Stepwise editing of a nanobody against a pyrroline-5-carboxylate reductase-like protein

The target was a pyrroline-5-carboxylate reductase-like protein from Thermoprotei.

Target sequence: MKIMEDLTIGILGAGKIGSAIVRAIRLKYPSIHVIATARKDETLRNVKDLEVETTKDNNYAVNKSDVIILSVKPQHFPTVLRQVGIESWRDKVVISIMAGVKLSTLSTLLNNAEVYRAMPNINAIVYKSTTTIAENNGKSRELVENIFKTLGNVYWLPEEYLDIWTALVR

Starting nanobody, numbered sequentially like the target: QVQLQESGGGLVQPGGSLRLSCAASGSINSDNVVGWYRQAPGKQREPVAISYSGGSPNYAEPVKGRFTISRDNAQNKVYLQMNSLKPEDTAVYYCWLINVLTFEESWGQGTQVTVSS

The two are predicted to dock like this:
Amino acid sequence: MKIMEDLTIGILGAGKIGSAIVRAIRLKYPSIHVIATARKDETLRNVKDLEVETTKDNNYAVNKSDVIILSVKPQHFPTVLRQVGIESWRDKVVISIMAGVKLSTLSTLLNNAEVYRAMPNINAIVYKSTTTIAENNGKSRELVENIFKTLGNVYWLPEEYLDIWTALVR
Amino acid sequence: QVQLQESGGGLVQPGGSLRLSCAASGSINSDNVVGWYRQAPGKQREPVAISYSGGSPNYAEPVKGRFTISRDNAQNKVYLQMNSLKPEDTAVYYCWLINVLTFEESWGQGTQVTVSS
């Protein structure tokens, strides 16, 4: 695994939460190369002041990144899978913030990727997030934790509690 | 839960062709992503071909140009046409389906494909 400042991080879906993640990463780790994607040029303008690479091409973003953050709505995940070749996921660290998409589903669909599931909340915009991350056996837990600590506090929970916890604290 | 049953596997010479069939117990529609995975002896199960309700399928690099996934909505079947078969294609092939609204998965029991002289 590269050190934090040698990484390329791709954020697929630069909506409200995705762009907050981009901003937090750029503020804490200004040397990290960030590639952000969205469907609309207007959405990509929200992050252009952050000196990040922007594209609509999810396959390009995945191929060029060491770490991918899946920040699309769950109903758009099949579209991402169609756009990104199966081999492009191999050996990547993939962090999903999509509600309701289980680790087992991610593992099956993403061809040897090291998968994580994290649930930040809307307070990420003001760096006051409480992010819950699903317990797993991943090798990159510290890296994933450091990324989401840029947004606020981080807690690791058994996966079955992530969606329940989110509903209770909203 | 949709149940899946594969058929069409067997022994074939290198350069030969096989067509795998997967019968689903329920409707295959625009809420379903379907595909084929394979597992060779001593290896992890890997994706081969993924079909979405719209757009082009995704293929694993070793099979591009040789394998074609398709579906028959009237019969609730998914197919994998395998041409120009090589010994390294030898594996158990599994049909797979996921409902993208619920994220419920279904797997078939697998069908053996053996490519040997």

All structures and outcomes described here were predicted by a model, and none was measured experimentally.

The first step, Phe103Val in the nanobody's CDR3 loop, underperformed the starting design in silico. Neither sequence had a reliable binding geometry, so the effect of the smaller side chain could not be traced to contacts.

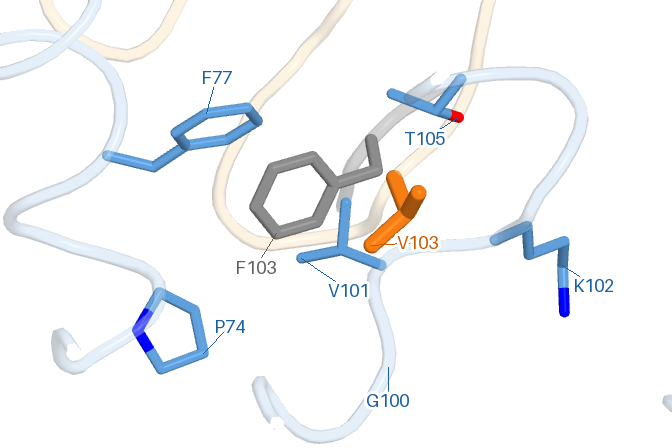
Phe103Val near target Phe77 and Val101, with the old side chain in gray, the new one in orange and target residues in blue. Throughout, dashed lines are the polar contacts of just the one model drawn; the text goes by what most predictions agree on, which may be fewer bonds.

With Tyr52Ile, in CDR2, predicted affinity fell. The edit replaced an aromatic ring with a branched aliphatic group, but the binder's placement remained uncertain and offered no explanation.

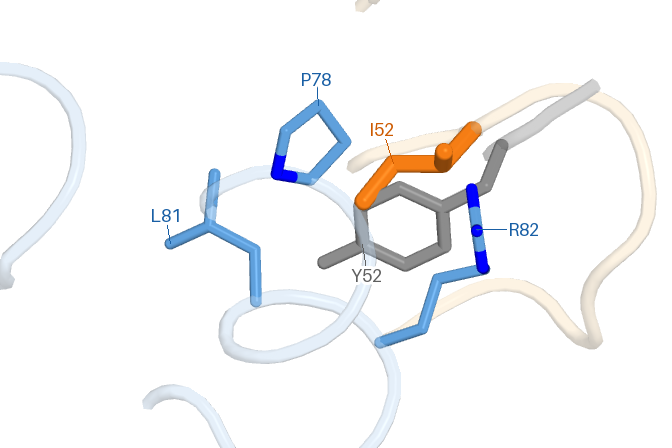
Tyr52Ile with target Pro78, Leu81 and Arg82.

The predicted effect of Asn58Ile, also in CDR2, was negative. Isoleucine lacks the hydrogen-bonding amide of asparagine, but without a dependable complex the cause was unresolved. The starting sequence remained the best design so far.

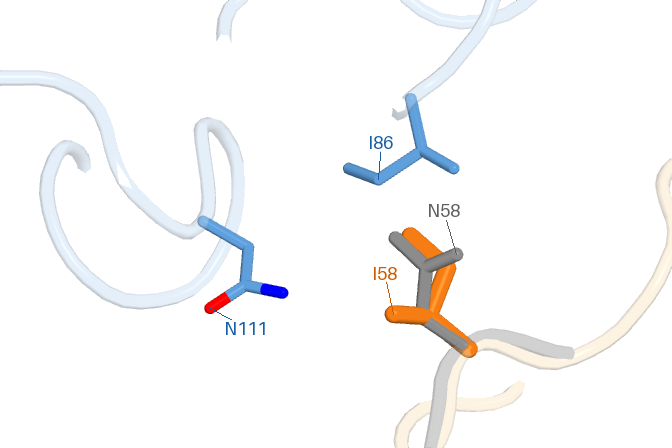
Asn58Ile near target Ile86 and Asn111, with the old binder superposed on the new pose.

Tyr52Trp raised predicted affinity sharply and was carried forward. The binder now adopted a well-defined position, with Trp52 against the helical target residues Leu81 and Arg82. A broad ring lacking tyrosine's hydroxyl probably suited the nonpolar surface offered by leucine and the aliphatic stem of arginine.

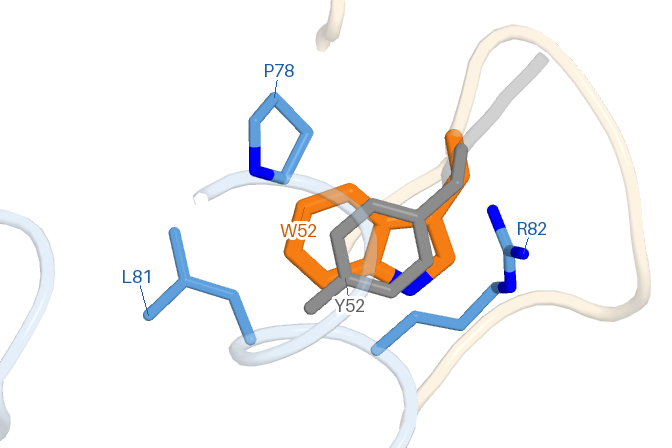
Tyr52Trp beside target Pro78, Leu81 and Arg82.

The next step combined Tyr59Asn in CDR2 with Phe103Asp, and the variant was expected to be a much weaker binder. Tyr59 had only grazed target Ile86, whereas Phe103 had rested on target Pro74, Phe77 and Val101. After the edits, the binder could no longer be placed reliably. A charge on that hydrophobic patch was a plausible cause, although the two edits were not separated.

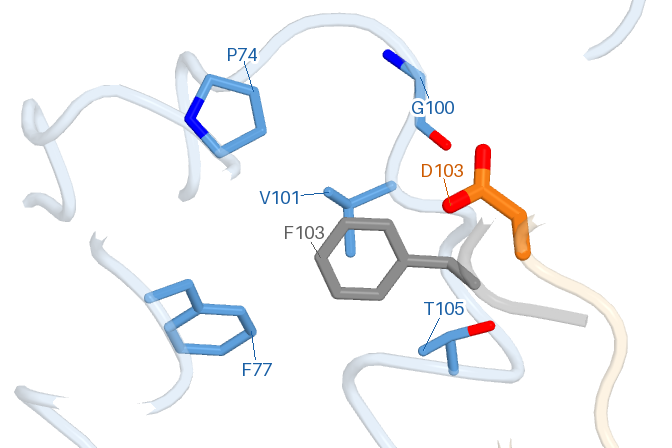
Phe103Asp near target Pro74, Phe77 and Val101, with the variant superposed on the earlier design's pose.

Asn58Asp together with Glu105His in CDR3 underperformed the Trp52 design in silico. Asn58 had hydrogen-bonded to the backbone of target Arg82 and lain against Ile86, while aspartate, normally unable to donate a hydrogen bond, only brushed this region. Binder position 105 exchanged a hydrogen bond to target Thr108 for packing against target Ser104. Either loss could have contributed.

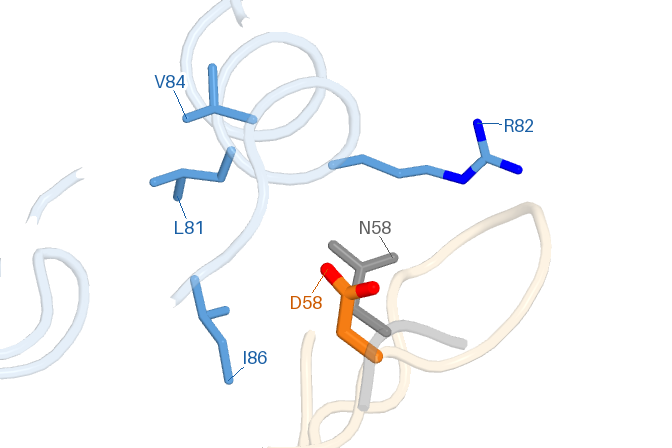
Asn58Asp with target Leu81, Arg82, Val84 and Ile86.

Predicted affinity rose substantially with Trp52Phe and Tyr59Phe, and both edits were kept. Phe52 covered target Leu81 and Arg82 as tryptophan had, and Phe59, like tyrosine, made only marginal contact with target Ile86. The gains appeared elsewhere: binder Asn58 formed a hydrogen bond to the backbone of target Val84, and framework Glu61 met target Glu87 through packing and a backbone hydrogen bond. The pair may have let the binder seat more closely, but neither edit could be credited alone.

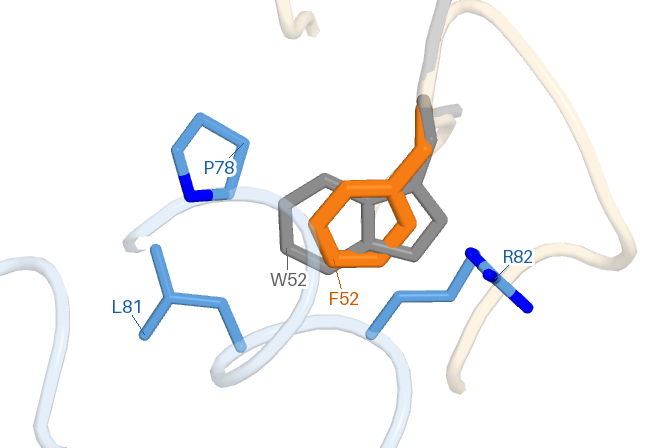
Trp52Phe beside target Pro78, Leu81 and Arg82.

Gly55Lys, in CDR2, had a strongly negative predicted effect. Glycine had made slight contact with target Arg82, whereas lysine lay against it and brought two positive charges together, suggesting repulsion. Binder Glu105 also lost its packing against target Thr105.

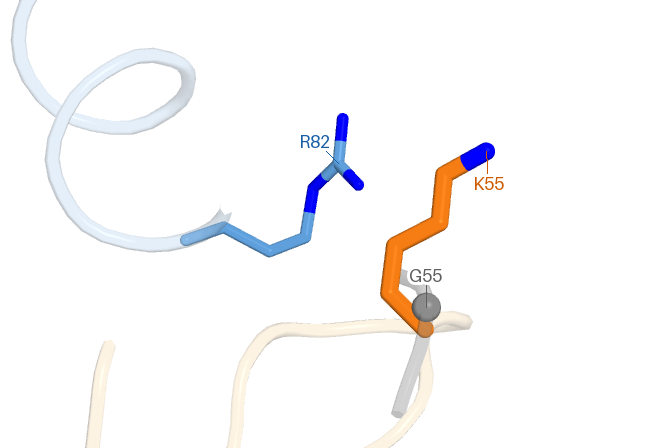
Gly55Lys next to target Arg82.

Glu105Thr lowered predicted affinity. The binder's glutamate had contacted target Thr105 and Thr108 and hydrogen-bonded to the latter, while the shorter threonine bonded to target Thr105 instead. New packing of binder Ile50 on target Ile86 and binder Ile98 on target Leu109 apparently did not compensate for the lost reach to Thr108.

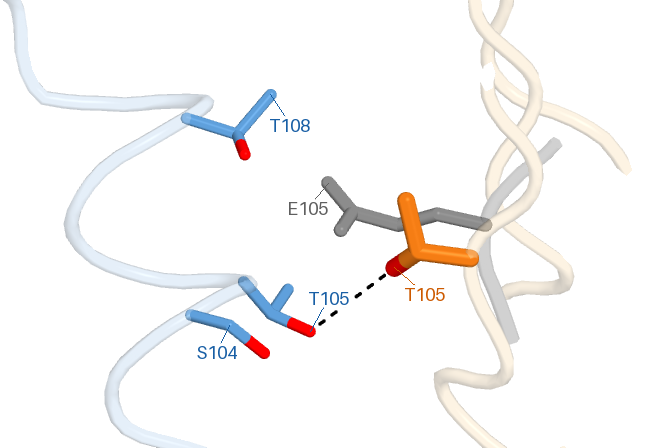
Binder edit Glu105Thr with target Ser104, Thr105 and Thr108.

The Phe103Trp variant outperformed its parent in silico and became the best design so far. Tryptophan retained target Phe77 and Val101, gave up Pro74, and reached Pro78 and Leu109. The larger ring probably covered more of this hydrophobic patch, bridging two helical stretches and the loop carrying Val101.

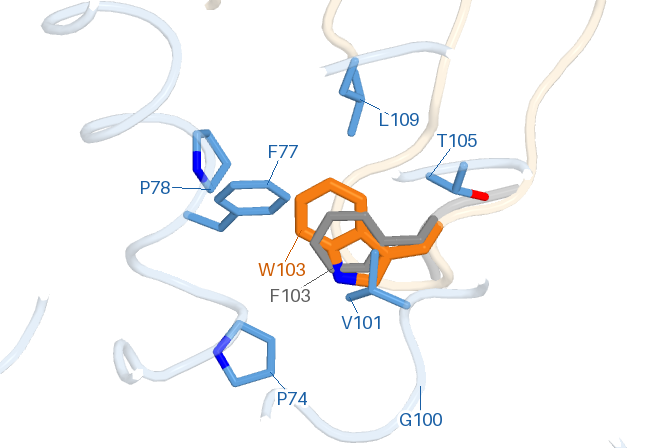
Phe103Trp among target Pro74, Phe77, Pro78, Val101 and Leu109.

With Trp103Met, predicted affinity fell steeply. Methionine kept the contact with target Val101 but lost Phe77, Pro78 and Leu109. Hydrophobicity alone thus seemed insufficient, since a slender, flexible chain did not cover the surface spanned by a flat ring. Trp103 was retained.

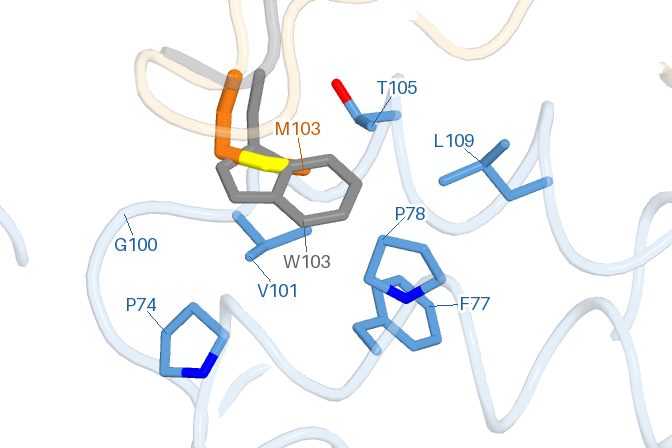
Trp103Met among target Phe77, Pro78, Val101 and Leu109.

Ile98Leu, in CDR3, left predicted affinity essentially unchanged and was not adopted. Isoleucine had skimmed target Thr105 and Leu109, and leucine sat more firmly against Leu109. Binder Trp103 also gained packing on target Pro74 and a backbone hydrogen bond to target Thr105. Why these additions brought no benefit was unclear.

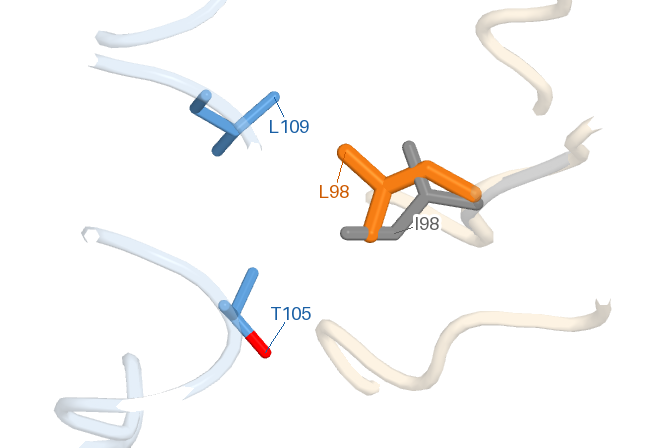
Ile98Leu with target Thr105 and Leu109.

Glu104Pro, also in CDR3, was expected to give a far weaker binder. Glutamate had made only a faint contact with target Lys102, and proline had no persistent partner. So small a change hardly explained the result. Proline's rigid backbone may have distorted the loop between binder Trp103 and Glu105, and a charge attraction to Lys102 may also have been lost.

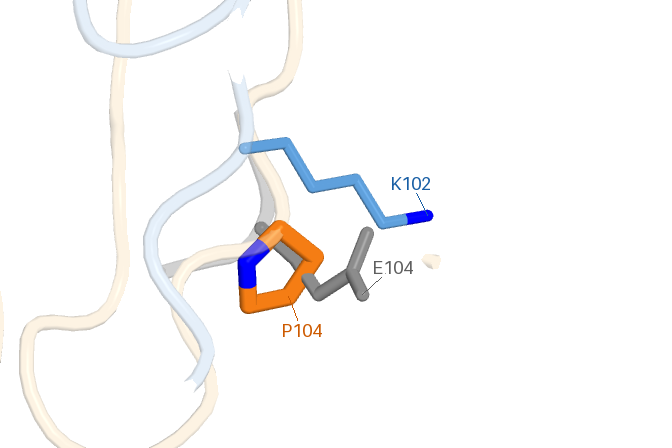
Glu104Pro near target Lys102.

The predicted effect of Val100Ile in CDR3 was neutral, and valine was kept. Both side chains lay against target Pro78, suggesting that valine already supplied the useful nonpolar contact.

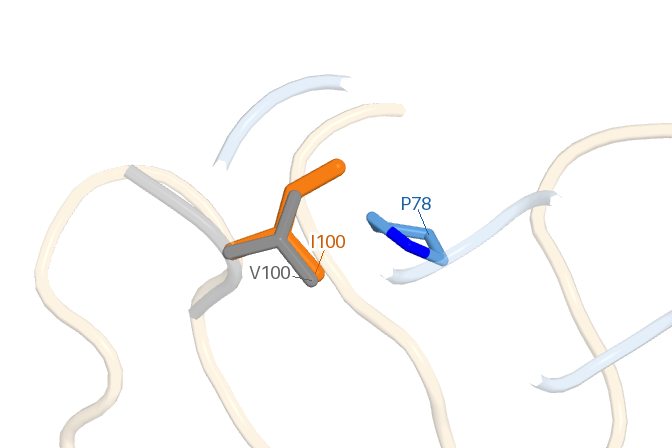
Val100Ile against target Pro78.

Glu105His, this time alone, underperformed the best design so far in silico. Glutamate's packing and hydrogen bond with target Thr108 gave way to histidine packing on target Ser104 and bonding to target Thr105. Binder Ile50 and Ile98 gained contacts, while Asn58 lost its packing against target Ile86. As with threonine, bonding to target Thr105 appeared to be a poor substitute for bonding to Thr108.

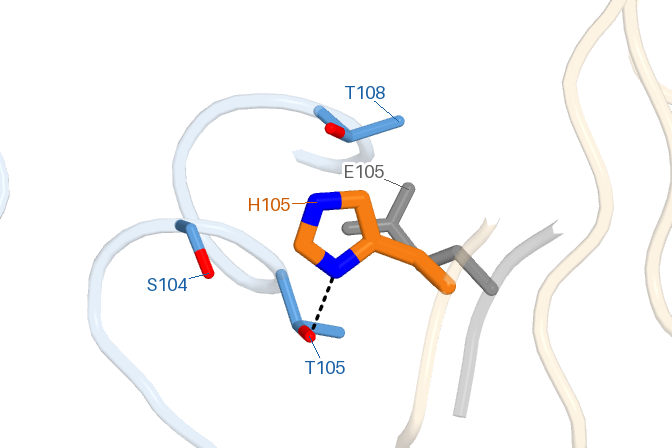
Binder edit Glu105His with target Ser104, Thr105 and Thr108.

The best design overall carried Tyr52Phe, Tyr59Phe and Phe103Trp. It had a confidently modelled interface and was expected to be a much stronger binder than the starting nanobody.

Final sequence: QVQLQESGGGLVQPGGSLRLSCAASGSINSDNVVGWYRQAPGKQREPVAISFSGGSPNFAEPVKGRFTISRDNAQNKVYLQMNSLKPEDTAVYYCWLINVLTWEESWGQGTQVTVSS

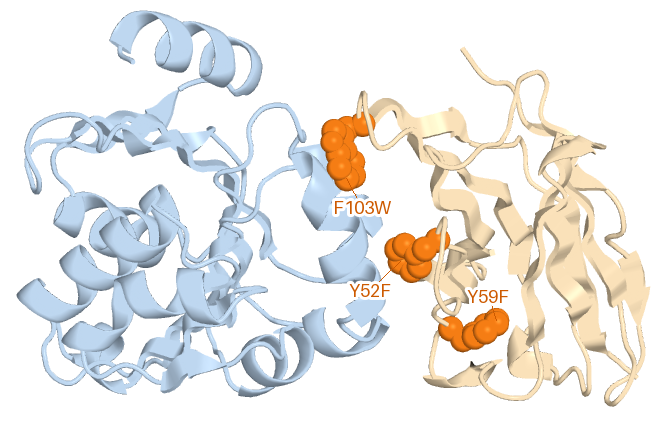
The final complex, with the target in pale blue, the binder in pale orange and side chains that differ from the start as orange spheres.

Overall, the predictions favored hydrophobic aromatic rings at two binder positions. At 103, tryptophan did best, covering target Phe77, Pro78, Val101 and Leu109. At 52, tryptophan or phenylalanine suited target Leu81 and Arg82, with phenylalanine tested only alongside Phe59. They also favored keeping two polar anchors: binder Asn58, hydrogen-bonded to the backbone of target Leu81, Arg82 and Val84, and binder Glu105, hydrogen-bonded to target Thr108. Binder Tyr37, Trp96 and Trp107 surrounded Thr108 as well, and Pro47 and Glu61 met target Ile86 and Glu87, respectively, but none of these was varied. Similar aliphatic residues were tolerated at binder positions 98 and 100. The predictions argued against nonaromatic side chains at 52 and 103, a positive charge at 55 beside target Arg82, proline at 104, and replacements that gave up the hydrogen bonds of Asn58 or Glu105.